# A nanobody against an archaeal peptidylprolyl isomerase

The target was a peptidylprolyl isomerase from Archaea: MPMRIPGRYAHARHILVGSKSEAQAILNEITNARKPLRMFKKMARDYSKCPTAEKKGDLGEFHERQMDPAFSRQVWAQELESCDCFIKTRFGFHLIWVHSRDD

The starting binder was this nanobody, numbered sequentially along its chain: QVQLVESGGALVQPGGSLRLSCAASGFISRDSVMSWYRQAPGKEREWVAAIIIRNGYTSYEDSVKGRFTISRDDARNTVYLQMNSLKPEDTAVYYCARLASPLSYSYDYWGQGTQVTVSS

Modelled complex:
């Protein structure tokens, strides 16, 4: 079995949209939902521009250095199993749901 | 293995138009992002535009929005950058690059670049 690359790993989902207003609207749906994770998955499937939309935003496990630095910083900063903000990258706006991460 | 070859760079006058091509050899996954970068003399390489192959989603650096259009031709395994209303500050070597996904940090394939010069 190949050795794991040194560093931290996380499991997360994300939603990529093209505008701040879209990101805010989706965030409102998630935060107002009775089951926020279920709503996050639905919004990812329905609206995300990333190919991971087909997997309801699931990125699987990833190494901290595999991802855009702003994205990775947010993954290691935000509360697990929640979504209360979005961040900008060159591709647009991302909402993130972190299931687990190494600390 | 993937090789990327840019073409179409030229000397053009301000206000002119130019179309760059990035021909890929080898397999490009539909999850890939194809991007254009540029590097002016004495400056760091900067991102210009990107397209997600699977769904055609595009994104642009603010200074080129409305002037540049990235597009793809899947049958020819080629990505284009249509540049209109060119300005002297667009002068640079333009590079094509492949990113395995929108969230990946490192581009794993780069072209050699094609020179665009916008001058009177």
């Amino acid at each position: 079995m190949p050795m794991r690359i040194p560093g931290r790993y996380a499991h997360a989902r994300h939603i990529l949209v093209g505008s701040k207003s879209e990101a805010q609207a989706i965030l409102n749906e998630i935060t107002n939902a009775r089951k926020p994770l279920r709503m996050f998955k639905k919004m990812a499937r329905d609206y995300s521009k990333c190919p991971t939309a087909e997997k309801k935003g699931d990125l699987g496990e990833f190494h901290e250095r595999q991802m855009d630095p702003a994205f990775s910083r947010q993954v290691w900063a935000q509360e697990l199993e929640s979504c209360d903000c979005f961040i900008k990258t060159r591709f647009g706006f991302h909402l993130i749901w972190v299931h687990s991460r190494d600390d | 293995q993937v090789q990327l070859v840019e073409s179409g760079g030229a000397l053009v006058q301000p206000g002119g138009s130019l179309r760059l091509s990035c021909a890929a050899s080898g397999f490009i996954s539909r999850d890939s992002v194809m991007s254009w970068y540029r590097q002016a003399p004495g400056k760091e390489r900067e991102w210009v535009a990107a397209i997600i192959i699977r769904n055609g989603y595009t994104s642009y650096e603010d200074s080129v929005k409305g002037r540049f259009t990235i597009s793809r031709d899947d049958a020819r395994n080629t990505v284009y950058l249509q540049m209109n209303s060119l300005k002297p500050e667009d002068t640079a070597v333009y590079y094509c690059a492949r990113l395995a996904s929108p969230l990946s940090y490192s581009y794993d394939y780069w072209g050699q670049g094609t020179q665009v010069t916008v001058s009177s």

Every structure and binding outcome described here was computed, and none was measured.

## The binder's loops, CDR1 to CDR3

The first step made the substitution L99R in CDR3, and the predicted interaction was much weaker than that of the starting design, the initial running best. Leu99 had rested against the target's Phe91, whereas the arginine variant could not be placed with confidence. A long, charged side chain was probably a poor partner for that aromatic ring.

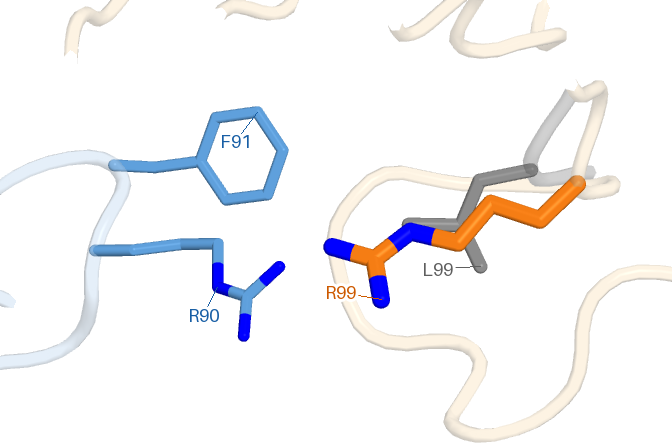
L99R beside target Arg90 and Phe91, with the old side chain in gray, the new one in orange and target residues in blue. Throughout, dashed lines are the polar contacts of just the one model drawn; the description keeps to bonds found in a majority of the models.

For S104W, also in CDR3, the computed binding call was essentially no change. Ser104 had only grazed target Gln66 and Met67. Tryptophan lay against Gln66, while binder Tyr57 and Tyr105 gained contacts with target Leu16 and Asp68, respectively. The added contact brought no evident benefit, and serine stayed.

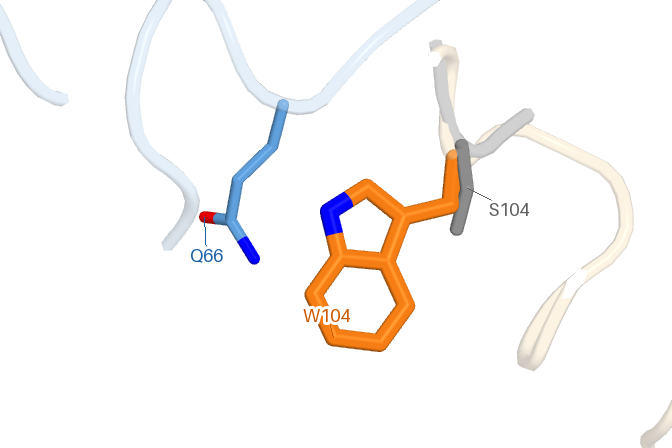
S104W beside target Gln66.

Put simply, D31P in CDR1 was predicted to make the binder stick far less tightly. Asp31 had touched target Pro51, but the variant had no reliable pose. Proline restricts the backbone and lacks an amide hydrogen, so it may have distorted the loop.

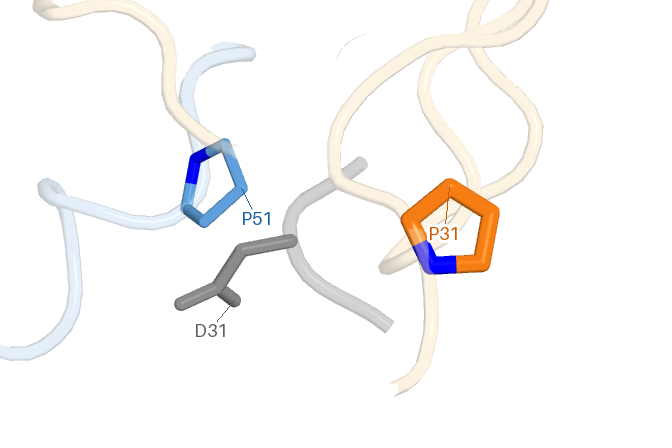
D31P near target Pro51, with the variant laid onto the earlier pose.

The next substitution, S59W in CDR2, sharply lowered predicted affinity. Binder Ser59 had hydrogen-bonded to the backbone of target Arg90 and sat against Phe91. With tryptophan, the binder's position became uncertain, plausibly because the large ring could not fit where serine had.

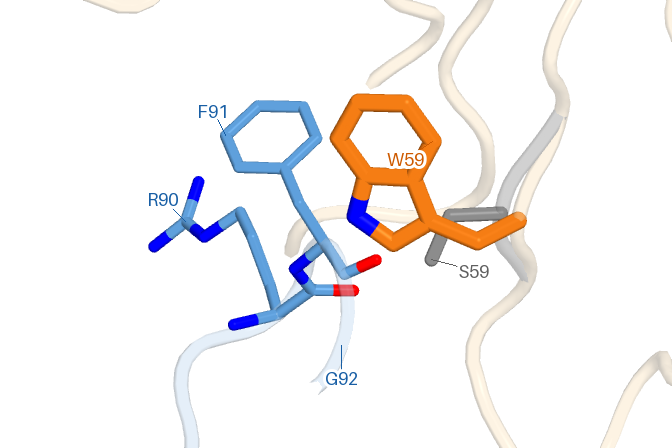
S59W near target Arg90, Phe91 and Gly92, with the variant laid onto the earlier pose.

The binder bearing L103H in CDR3 was modelled to engage the target much less tightly than the running best. Leu103 had nestled among target His14, Leu59, Met67, Phe71 and His94, with a hydrogen bond between its backbone and that of target Asp68. No dependable pose emerged for the variant. This largely hydrophobic pocket probably suited leucine better than a flat, polar ring.

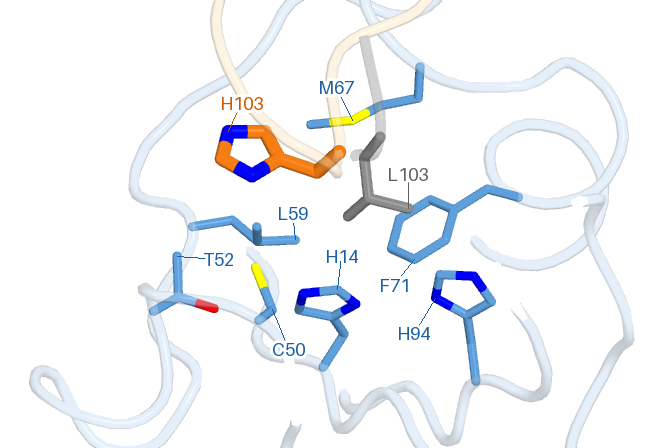
L103H among target residues including His14, Leu59, Met67, Phe71 and His94.

Adding N55D in CDR2 was expected to make binding far weaker. Asn55 had hydrogen-bonded to the backbone of target Lys49, and the variant could not be positioned reliably. Aspartate has nearly the same shape but exchanges a hydrogen-bond donor for a negative charge, and either difference could have mattered.

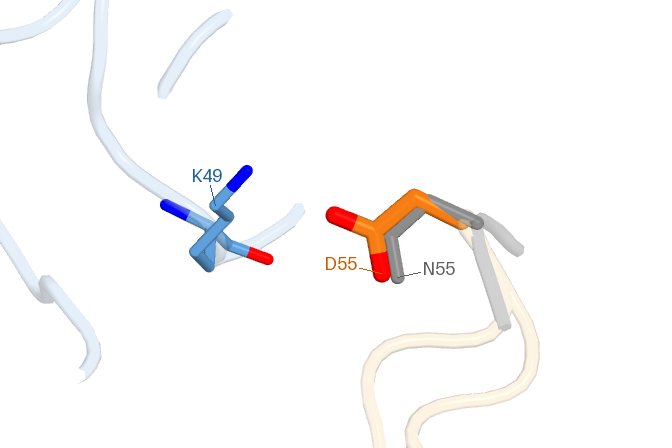
N55D near target Lys49, with the variant laid onto the earlier pose.

## Around the target's Pro51 and Phe91

Relative to the running best, R54T in CDR2 left the predicted interaction about as strong. Binder Arg54 had leaned on target Pro51 and formed a salt bridge with target Glu54. Threonine kept only the Pro51 contact, suggesting that the salt bridge offered little net benefit. The substitution was not carried forward.

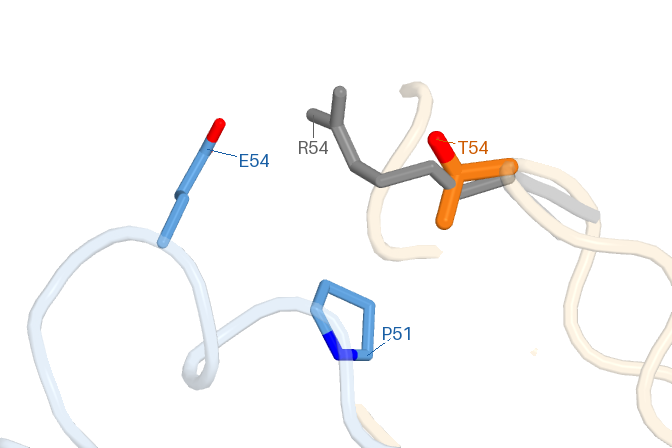
R54T beside target Pro51 and Glu54.

The computed call for Y57R, also in CDR2, was a large loss. Tyr57 had lain against target Gly18, Lys49 and Phe91 and hydrogen-bonded to the Phe91 backbone. Arginine left the pose in doubt. It probably could not replace the rigid ring, and its positive charge may have been unwelcome near Lys49.

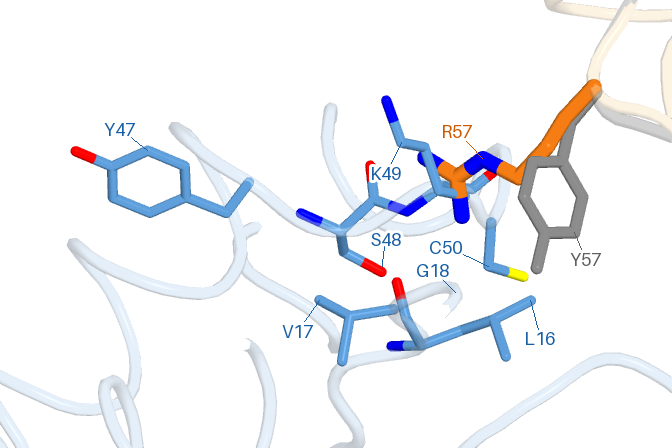
Y57R near target residues including Gly18 and Lys49, with the variant laid onto the earlier pose.

P102A in CDR3 made the binder stick less tightly in the prediction. Pro102 had fitted against target Cys50, Pro51 and Phe91, whereas alanine only brushed Cys50 and Phe91. Binder Asp31 also lost its contact with Pro51. The proline ring likely both filled this space and steadied the loop.

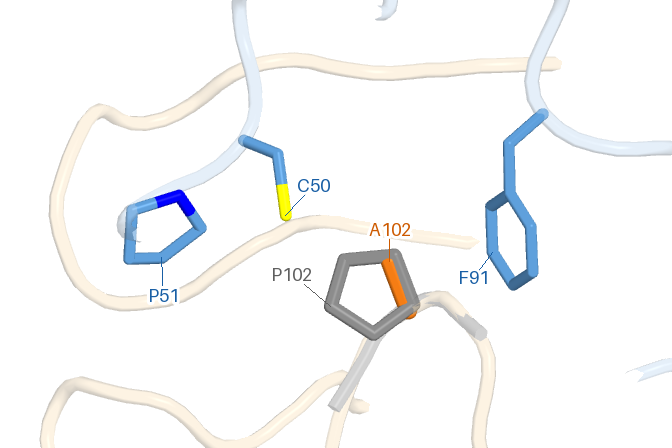
P102A beside target Cys50, Pro51 and Phe91.

Back in CDR2, Y57W lowered predicted affinity. Tryptophan still covered target Gly18, Lys49 and Phe91, but the hydrogen bond to the Phe91 backbone was gone. An aromatic surface apparently supplied only part of what tyrosine offered.

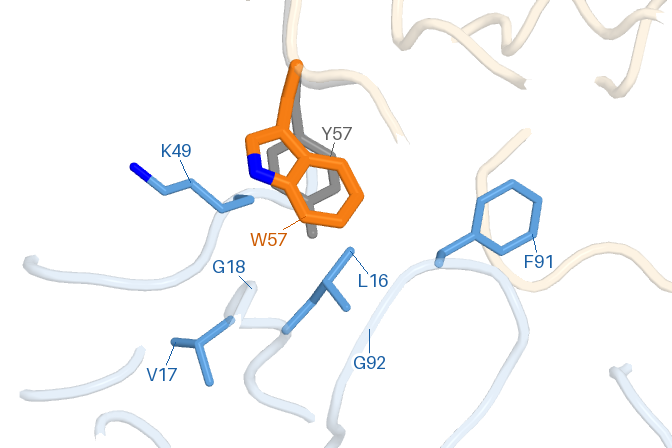
Y57W among target residues including Gly18, Lys49 and Phe91.

## The target's pocket and its flanking helices

The binder bearing L103I was predicted to engage the target about as tightly as the running best. Isoleucine kept the contacts with target Leu59, Met67 and Phe71 and the backbone bond to Asp68, but lost those with His14 and His94. The hydrophobic residues therefore seemed the more important part of the pocket. The starting design remained the running best.

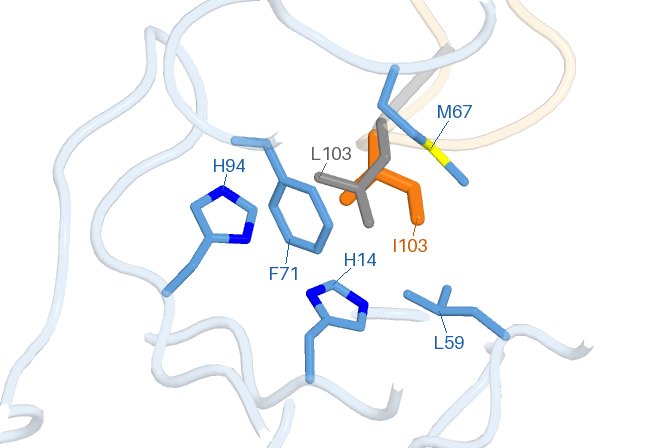
L103I among target His14, Leu59, Met67, Phe71 and His94.

Adding R54Q in CDR2 was expected to make binding tighter. Glutamine stayed against target Pro51 and replaced the salt bridge to target Glu54 with a hydrogen bond. A neutral amide may have been less costly to withdraw from water than arginine, while still reaching a partner that threonine had missed. This variant became the running best.

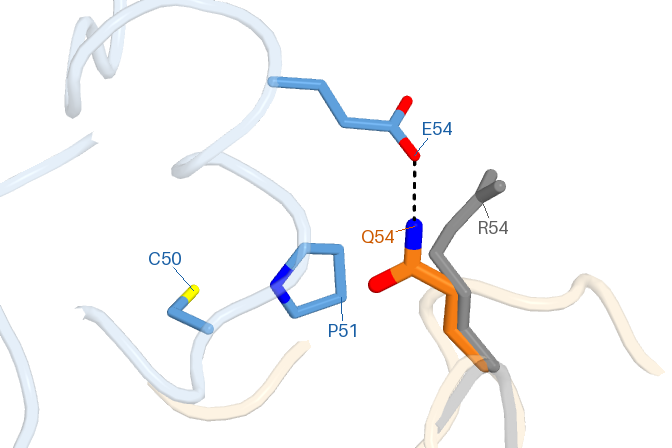
R54Q beside target Cys50, Pro51 and Glu54.

Relative to that running best, Y105S in CDR3 strengthened the predicted interaction. Tyr105 had rested on target Met67 and Pro69, its backbone hydrogen-bonded to that of Gln66. Serine gave up Pro69 but kept the rest, settled against Gln66 and added a hydrogen bond to the backbone of target Arg65. A small polar side chain seemingly suited this helical stretch better, and Y105S was carried forward with R54Q.

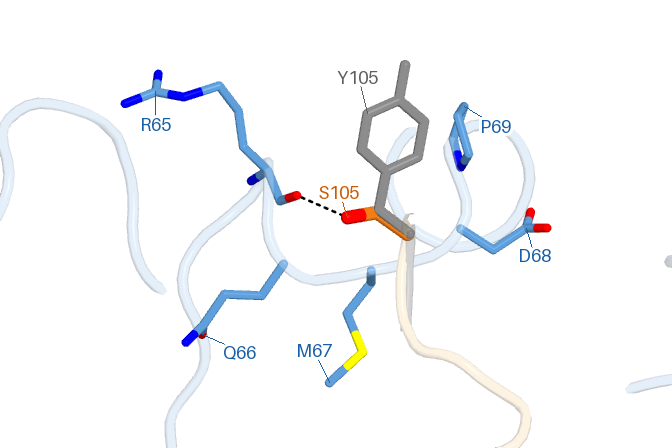
Y105S beside the target stretch from Arg65 to Pro69.

The computed call for Y57F in CDR2 was a loss. In the running best, Tyr57 lay against target Gly18 and Lys49 and hydrogen-bonded to the Phe91 backbone. Phenylalanine preserved the packing without the bond. Because these side chains differ only by a hydroxyl, this step pointed to the bond's value more cleanly than tryptophan had.

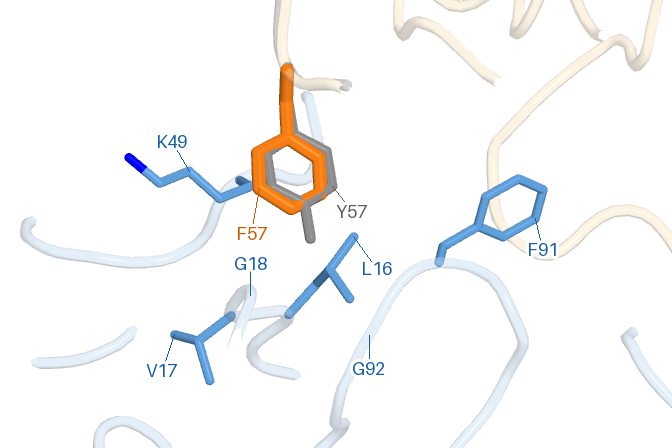
Y57F among target residues including Gly18, Lys49 and Phe91.

## The target's Phe91 loop, pocket and Pro51

S59Y in CDR2 was predicted to make the binder stick much less tightly. Serine had still been bonded to the backbone of target Arg90 and in contact with Phe91, but the tyrosine variant yielded no trustworthy pose. Tyrosine carries its hydroxyl on a much larger frame, so crowding was again a likely cause.

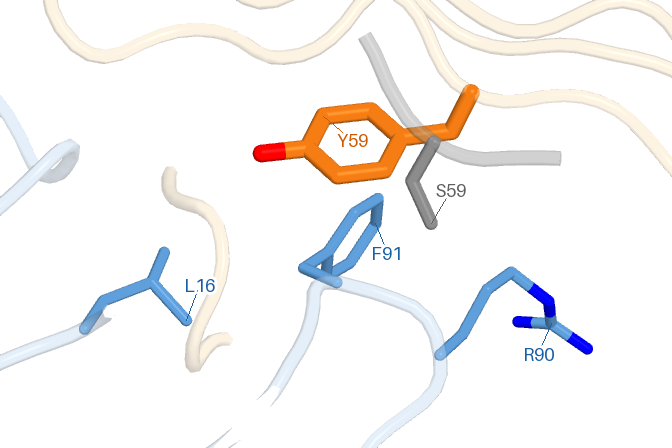
S59Y beside target Leu16, Arg90 and Phe91.

In CDR3, S104A raised predicted affinity. Alanine, like serine, only skimmed target Gln66, Met67 and Asp68. Elsewhere, binder Ser59 lost its hydrogen bond to target Arg90, and binder Leu103 lost contact with target His94. The contacts did not explain the gain. S104A joined R54Q and Y105S in the running best.

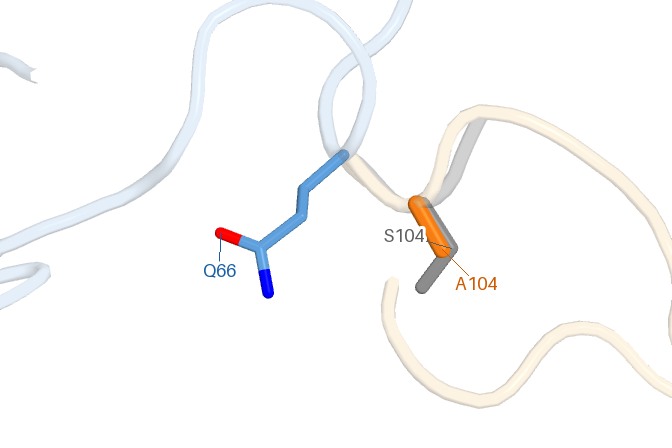
S104A beside target Gln66.

The binder bearing L103Q was modelled to engage the target far less tightly than this running best. Glutamine lost contact with target His14 but retained Leu59, Met67, Phe71 and the backbone bond to Asp68. Isoleucine had also lost His14 without evident harm, so the likelier cost was burying a polar amide among hydrophobic side chains.

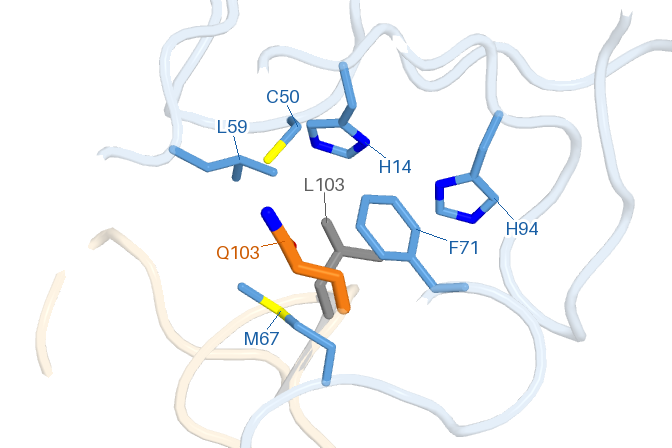
L103Q among target residues including His14, Leu59, Met67 and Phe71.

Adding D31N in CDR1 was expected to leave binding about the same. Asparagine made only glancing contact with target Pro51, where aspartate had rested, and binder Ser105 no longer packed against target Gln66. Neither the charge nor close packing at position 31 seemed essential, but Asp31 was retained.

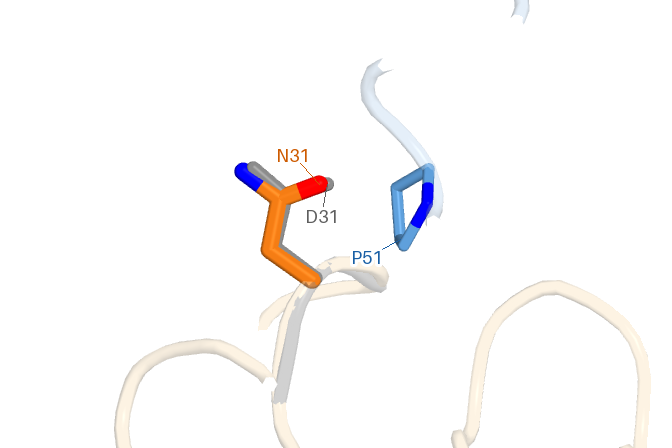
D31N beside target Pro51.

Relative to the running best, S59R in CDR2 made the predicted interaction much weaker. Serine had sat against target Phe91, whereas arginine lay near a different patch, scarcely reaching target Leu59, Gly60 and Glu61. Binder Leu103 regained contact with target His94. The new neighbours suggested that the binder had shifted, perhaps because arginine could not fit beside Phe91.

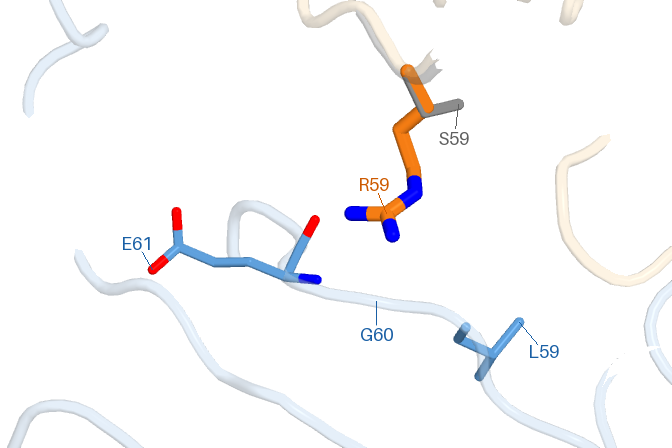
S59R near target Leu59, Gly60 and Glu61, with the old binder laid onto the new pose.

## The whole interface

The best design overall carried R54Q, S104A and Y105S. It was predicted to bind far better than the starting nanobody, and its interface was modelled with confidence.

Its sequence was: QVQLVESGGALVQPGGSLRLSCAASGFISRDSVMSWYRQAPGKEREWVAAIIIQNGYTSYEDSVKGRFTISRDDARNTVYLQMNSLKPEDTAVYYCARLASPLASSYDYWGQGTQVTVSS

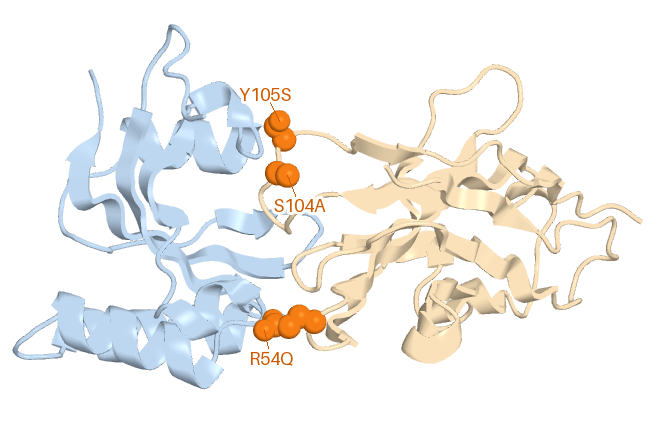
The final complex, with the target in pale blue, the binder in pale orange and the side chains changed by R54Q, S104A and Y105S as orange spheres.

In CDR3, the predictions favored an aliphatic side chain at position 103, either leucine or isoleucine, in the pocket formed by target Leu59, Met67 and Phe71. They preferred proline at 102, against target Cys50 and Pro51, and leucine at 99, against target Phe91. Small residues did best next to the pocket, with alanine at 104 and a serine at 105 that bonded to the target backbone.

In CDR2, they favored neutral hydrogen-bonding side chains: Gln54 for target Glu54, Asn55 for the backbone of target Lys49, and Tyr57, with both ring and hydroxyl, beside target Gly18, Lys49 and Phe91. Position 59 did best as a small serine. Binder Val33, Tyr37, Trp47, Ala50 and Ile52 also met the target but were never varied, so their preferences remained unknown.

The predictions argued against bulk at binder position 59, polar side chains at 103, arginine at 57 or 99, aspartate at 55 and proline at 31.